Scientist: The target is a DUF86 domain-containing protein from Bacillota: MYGRCDDINNLNIDLLQQKSTDIIYARKLLNKYAKIPIRAFLADETVISAANYQLIVAIEAAQNICNHLAARVAKKAPTSYSDCYLILRDEGIISDELGSSLAKMAKFRNLLVHKYGNIDNAIVYNIISSGQLDYFNLFLEAVKKLVEE

The starting antibody Fv is: VH: DVQLQESGPSLVKPSQTLSLTCSVTGDSVTRGRWSWIRKFPGNRLEYMGYVDFKGRTFYNPSLKSRISITRDTSKNQYYLDLNSVTTEDTATYYCANLQKNYWGQGTLVTVSA VL: DIVLTQSPATLSVTPGNSVSLSCRASQSIKELLHWYQQKSHESPRLLIKFATELQSGIPSRFSGSGSGTDFTLSINSVETEDFGMYFCQQRKTENFTFGGGTKLEIK

This is the structural model for those sequences.
Amino acid sequence: MYGRCDDINNLNIDLLQQKSTDIIYARKLLNKYAKIPIRAFLADETVISAANYQLIVAIEAAQNICNHLAARVAKKAPTSYSDCYLILRDEGIISDELGSSLAKMAKFRNLLVHKYGNIDNAIVYNIISSGQLDYFNLFLEAVKKLVEE
Amino acid sequence: DVQLQESGPSLVKPSQTLSLTCSVTGDSVTRGRWSWIRKFPGNRLEYMGYVDFKGRTFYNPSLKSRISITRDTSKNQYYLDLNSVTTEDTATYYCANLQKNYWGQGTLVTVSA
Amino acid sequence: DIVLTQSPATLSVTPGNSVSLSCRASQSIKELLHWYQQKSHESPRLLIKFATELQSGIPSRFSGSGSGTDFTLSINSVETEDFGMYFCQQRKTENFTFGGGTKLEIK
Repeated sequence: MYGRCDDINNLNIDLLQQKSTDIIYARKLLNKYAKIPIRAFLADETVISAANYQLIVAIEAAQNICNHLAARVAKKAPTSYSDCYLILRDEGIISDELGSSLAKMAKFRNLLVHKYGNIDNAIVYNIISSGQLDYFNLFLEAVKKLVEE
Repeated sequence: DVQLQESGPSLVKPSQTLSLTCSVTGDSVTRGRWSWIRKFPGNRLEYMGYVDFKGRTFYNPSLKSRISITRDTSKNQYYLDLNSVTTEDTATYYCANLQKNYWGQGTLVTVSA
Repeated sequence: DIVLTQSPATLSVTPGNSVSLSCRASQSIKELLHWYQQKSHESPRLLIKFATELQSGIPSRFSGSGSGTDFTLSINSVETEDFGMYFCQQRKTENFTFGGGTKLEIK
């Protein structure tokens, strides 16, 4: 039979499950922080640091899943973190909206890592409180459907 | 270099099934999302639906009872079947991969007695 | 379903002048809007993706702007090769609907 069918069946399920769990747990903590009023959030350096860390955890876990799918399903090597999600979009693995949104989140990860101390923490609060974390759920749903089908 | 080529009859009688083939070279129908679009007289474009890399489909609700999009991975082709056509189905039909920006040249299908 | 309304239906312009074409969505589609050009007897040609991103190989005189419900395609210094039909397409839903089109013709 054709080798292309085998590529989908060769997904590393343990990797996908572990990274999915990391995203779910990070989201749970981030949702808790998002319930803090913005003035209290911005005044609490411990909560800010925890939120930044958990956001990085979620973004990195999603990136690991993306890189795996790009390699095994799309047969392409991403040129950047954000390019990975555009590859999945182009291959129809995720929707146009989901691909665009996750690519933006991947770019924001660079700001969290490389601009330490200089990032506007109101932006972090907006990300965790405005429903943008729902894109992680949509991504995990797309991955689940890919594995089960 | 990727090419999409539509083929099929240019004339179909009312109440029959319109059947078209898209032959894909340079990429595989086992990857991506493969669409049909049509252009009516008067320059109106209608998105018809797709089949994706897993064989899953989406159909425009306006066509859902009449449309079927399938693929044959061994021939690297995908197909449009539109049942119970009327003269309102006269159009130029395009196969396309919108995400990768691949377009066929289009084929005019006339529905006439 | 998301309805895209394009205006004007026809736009007459002298080559060298600049024009703007409008596309309005019936509900917010964020930036998920593409622009195509279609000349007689040709397949649609992608110009702008995601409201503002110029497609590779498209001249820089084309640009896109807008988000939400109101979008604009701008052509600076229209050339004779630019005449034809222009369509917007939304990518928010899986039913990738098109607008009704704007005909760009010589004045």

Where do they meet?

Colleague: VH sits against E91, G92 and residues near the target's C terminus, while VL faces R89 and the helix carrying D96, E97, S100 and K104. All structures and changes in binding here are predictions, not measurements. Numbering runs sequentially along each chain; antibody residues carry VH or VL, and unlabelled ones are the target's.

Scientist: The first candidate pairs VH F53Y with VH Q99N. The phenylalanine lies against V73, G92, I93 and L146, and the glutamine against D90. What happens?

Colleague: Predicted binding is far weaker, with no reliable placement of the antibody. Neither edit can be singled out, and the starting design remains the parent sequence.

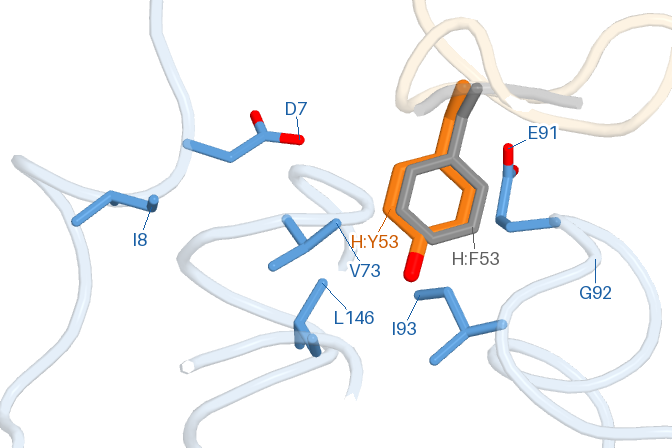
VH F53Y near V73, G92, I93 and L146, with the old side chain gray, the new one orange and target residues blue. The close-ups each come from a single predicted structure, whose polar contacts are dashed; some don't hold up in repeat predictions, and the text doesn't count them.

Scientist: What about VH S28L with VH R33E? The serine has no lasting contact, and the arginine grazes G92.

Colleague: This scores far below the parent sequence, and its docking is uncertain. Reversing a charge near acidic E91 may be unfavorable, though the leucine could also matter.

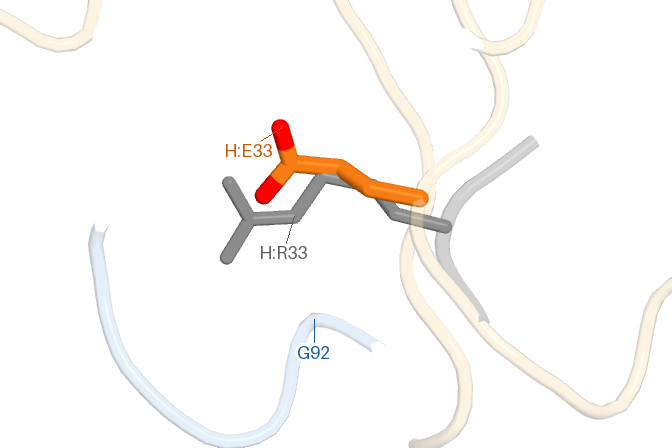
VH R33E beside G92.

Scientist: Suppose VH Q99N comes with VL H34Y, replacing a histidine that makes no consistent contact?

Colleague: The modelled interface improves, and this becomes the parent sequence. The asparagine touches R89 and D90 and hydrogen-bonds to the R89 backbone. The tyrosine hydrogen-bonds to D96, probably because it reaches farther than histidine. Either edit could contribute.

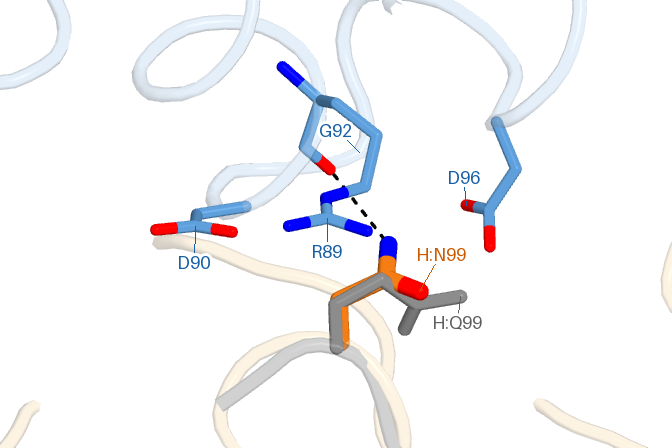
VH Q99N among R89, D90, G92 and D96.

Scientist: Next are VH R56G and VL L32T. The arginine now just brushes K145, while the leucine rests against D96 and E97.

Colleague: That is a much poorer predicted binder. Glycine makes no steady contact, threonine keeps only E97, and VH N99 shifts from R89 to D96. Smaller side chains may leave gaps, but their effects are inseparable here.

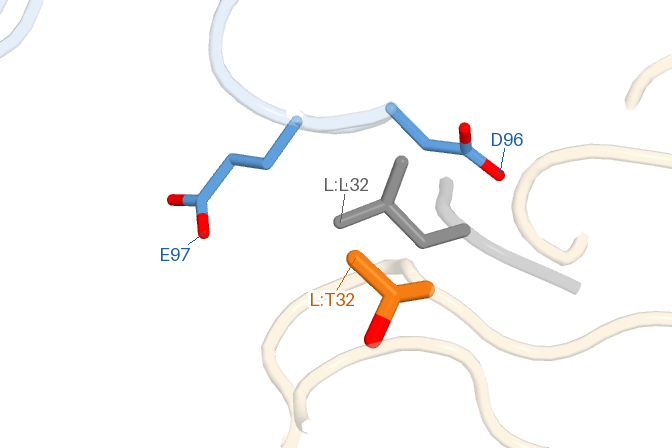
VL L32T beside D96 and E97.

Scientist: And VL F50Y, where the ring touches R89, D96 and S100?

Colleague: Predicted binding is stronger, so the edit is carried forward. Tyrosine stays against D96 and S100 and hydrogen-bonds to R89 and the D96 backbone. Its hydroxyl likely suits these polar surroundings. VH N99 also trades R89 for a hydrogen bond to D96.

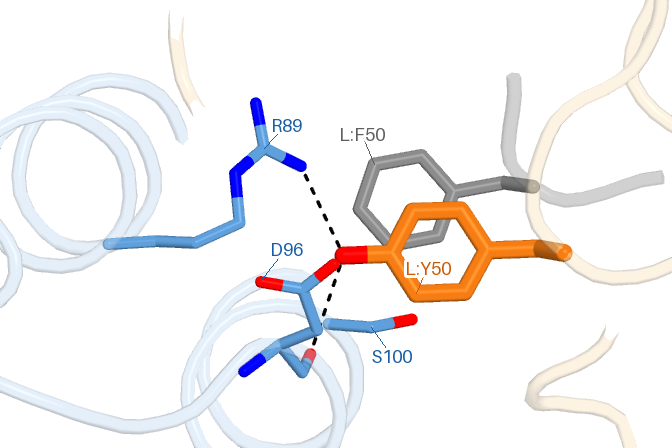
VL F50Y with R89, D96 and S100.

Scientist: How about VH G32Y with VH R33G? The glycine hydrogen-bonds to E91 through its backbone, and the arginine lies against G92.

Colleague: The modelled interface deteriorates sharply, leaving no dependable binding position. A large ring may obstruct that close backbone approach, although removing the arginine could hurt too.

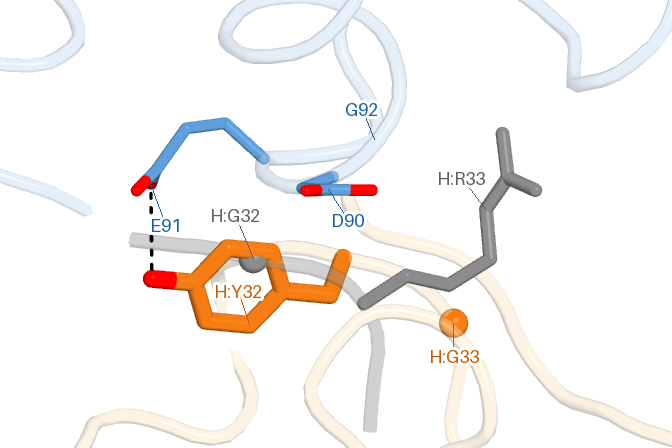
VH G32Y and VH R33G near D90, E91 and G92.

Scientist: VL Y50H replaces the tyrosine bonded to R89 and the D96 backbone. How does it fare?

Colleague: It scores far below the parent sequence, without a trustworthy pose. Lost hydrogen bonds seem an incomplete explanation, since phenylalanine also lacks them. The larger six-membered ring probably matters as well.

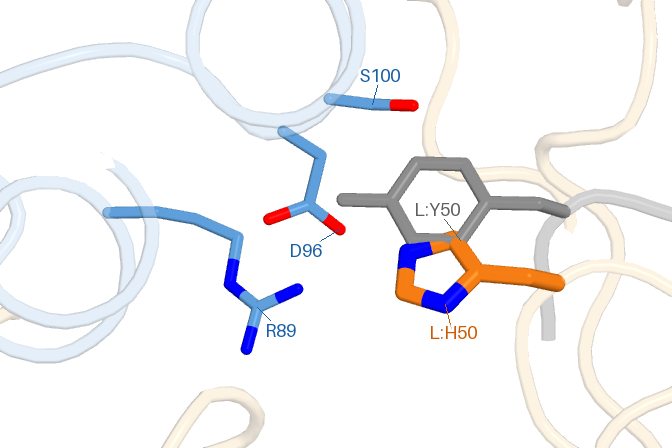
VL Y50H with R89, D96 and S100.

Scientist: What does VL E31D do? That glutamate now only skims S100 and K104.

Colleague: Predicted binding is essentially unchanged, and the parent sequence stays. Aspartate forms a salt bridge with K104, but solvent may compete with that pairing and limit its value.

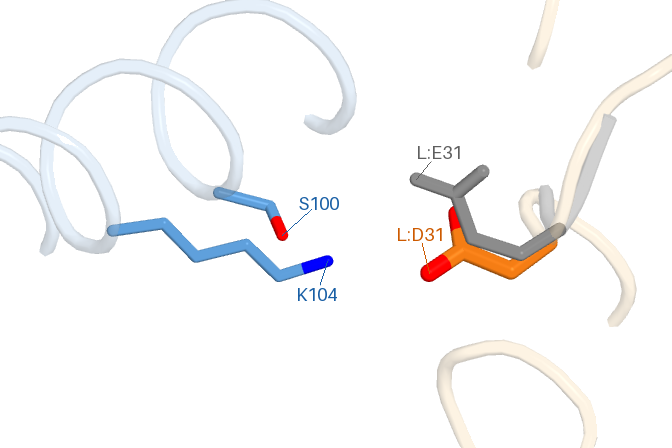
VL E31D near S100 and K104.

Scientist: Consider VH R31K with VH G32A. The arginine touches A74 and E91, and the glycine makes those backbone bonds to E91.

Colleague: Predicted binding is much weaker, and the complex has no convincing arrangement. Lysine preserves the charge, so I suspect even alanine's methyl crowds E91, though the pairing leaves that unproven.

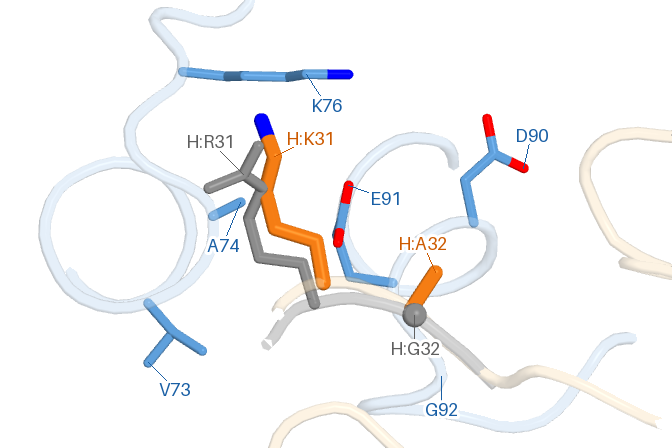
VH G32A and VH R31K near A74, E91 and G92.

Scientist: And VH R56H? In this parent sequence, the arginine forms a salt bridge with E149.

Colleague: The two score about the same, so the edit is not kept. Histidine hydrogen-bonds to E149, while VH K54 loses its bond to that residue's backbone. The salt bridge appears dispensable.

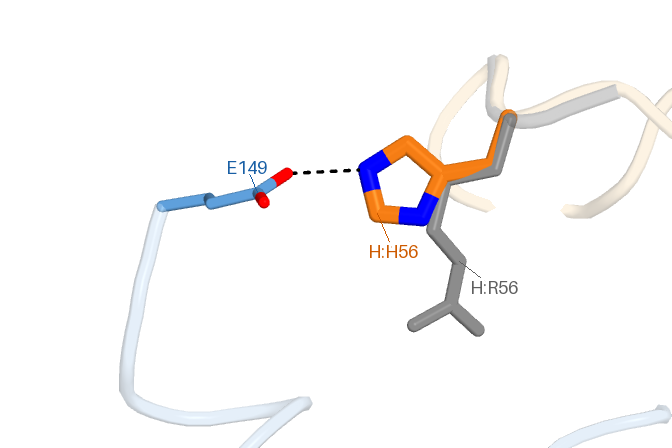
VH R56H beside E149.

Scientist: What if VH G32H accompanies VH F53R? The glycine bonds to E91, and the phenylalanine covers V73, G92, I93 and L146.

Colleague: The result is a far poorer predicted binder that cannot be reliably docked. Histidine may crowd E91, and arginine brings charge to a largely hydrophobic patch. Either could be responsible.

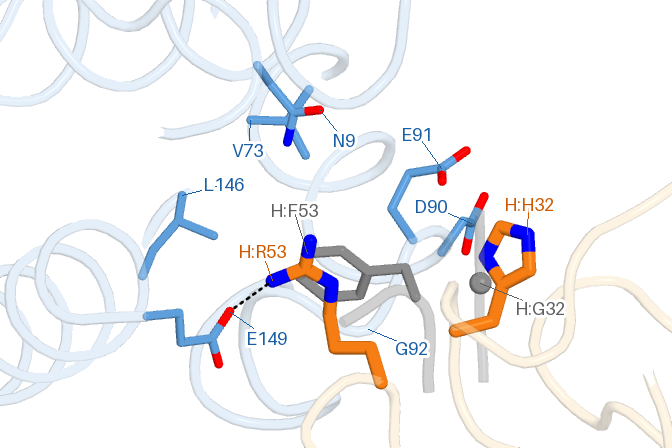
VH F53R and VH G32H near V73, E91, G92 and L146.

Scientist: Take VH F53Y with VH R56H, changing the ring on that patch and the arginine paired with E149.

Colleague: This scores above the parent sequence and replaces it. Tyrosine keeps G92, I93 and L146 but exchanges V73 for K145, which histidine also touches. VH D52 gains a salt bridge to K145, VH K54 bonds to the K145 backbone, and VH R31 gains a salt bridge to E91, though VH G32 loses a bond there.

Histidine alone made little difference, suggesting that tyrosine, perhaps with its help, settles the loop around K145. Both edits from the first candidate are now present, so their effects seem to depend on context; the contacts don't explain that earlier result.

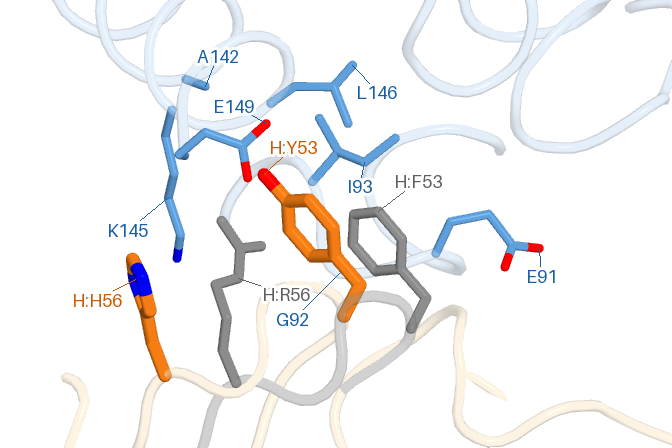
VH F53Y and VH R56H near G92, I93, K145, L146 and E149.

Scientist: What about VL Y34H, reverting the tyrosine that hydrogen-bonds to D96?

Colleague: Predicted binding is weaker, so tyrosine stays. Histidine makes no stable contact. VL Y50 gains a bond to D96, but VH R31 loses its salt bridge and VH K54 its bond to K145. This single edit supports the idea that tyrosine's reach matters.

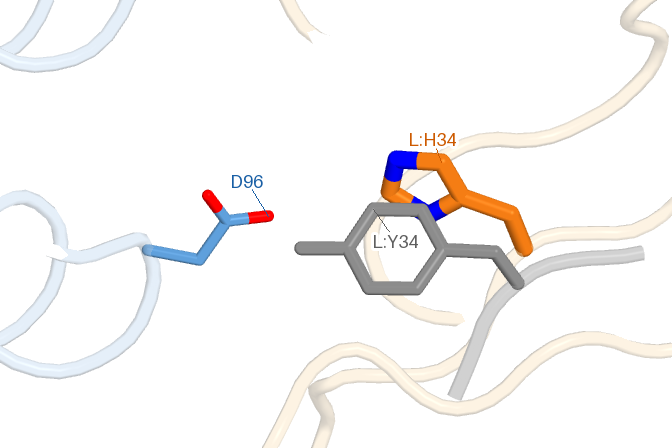
VL Y34H beside D96.

Scientist: And VL L32M with VL Y34I? The leucine contacts D96 and E97, and the tyrosine bonds to D96.

Colleague: The modelled interface deteriorates markedly. Methionine retains both contacts, but isoleucine cannot supply the hydrogen bond, and the same VH links are lost. Removing tyrosine probably contributes, though methionine may add to the drop.

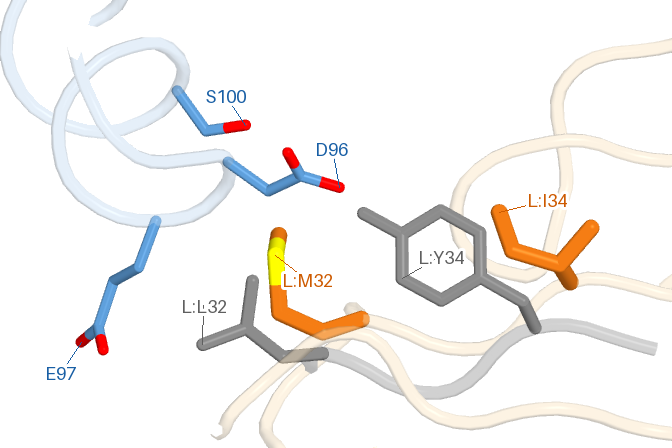
VL L32M and VL Y34I near D96, E97 and S100.

Scientist: Which design is best overall?

Colleague: The one carrying VH F53Y, VH R56H, VH Q99N, VL H34Y and VL F50Y. It is a far better predicted binder than the start, with a confidently modelled interface.

Its sequence is: VH: DVQLQESGPSLVKPSQTLSLTCSVTGDSVTRGRWSWIRKFPGNRLEYMGYVDYKGHTFYNPSLKSRISITRDTSKNQYYLDLNSVTTEDTATYYCANLNKNYWGQGTLVTVSA VL: DIVLTQSPATLSVTPGNSVSLSCRASQSIKELLYWYQQKSHESPRLLIKYATELQSGIPSRFSGSGSGTDFTLSINSVETEDFGMYFCQQRKTENFTFGGGTKLEIK

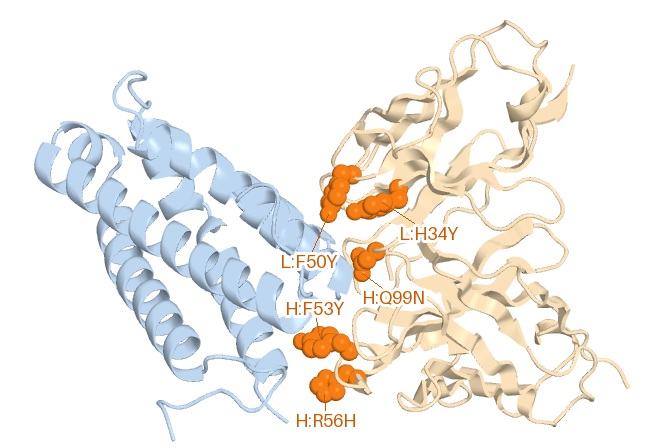
The whole final complex, with the target pale blue, the binder pale orange and side chains that differ from the start as orange spheres.

Scientist: So what does this target want from a binder?

Colleague: The predictions most clearly favor tyrosines at VL 34 and VL 50, hydrogen-bonding around D96 and R89, supported by VL L32 and VH N99. They also favor an aromatic ring at VH 53 over G92, I93 and L146, best seen as tyrosine alongside VH H56. Glycine at VH 32 appears to let the backbone approach E91, although it was only replaced alongside other edits.

Complementary charges surround these contacts: VH R31 and VH K100 meet E91, VL R91 meets D96, VL K30 and VL K92 meet E97, and VH D52 meets K145. Most were never varied individually, while VL 31 accepts either acidic residue.

The predictions argue against histidine at VL 34 or VL 50. More tentatively, they discourage any side chain at VH 32, charge at VH 53, and replacing VH R33 or VL L32.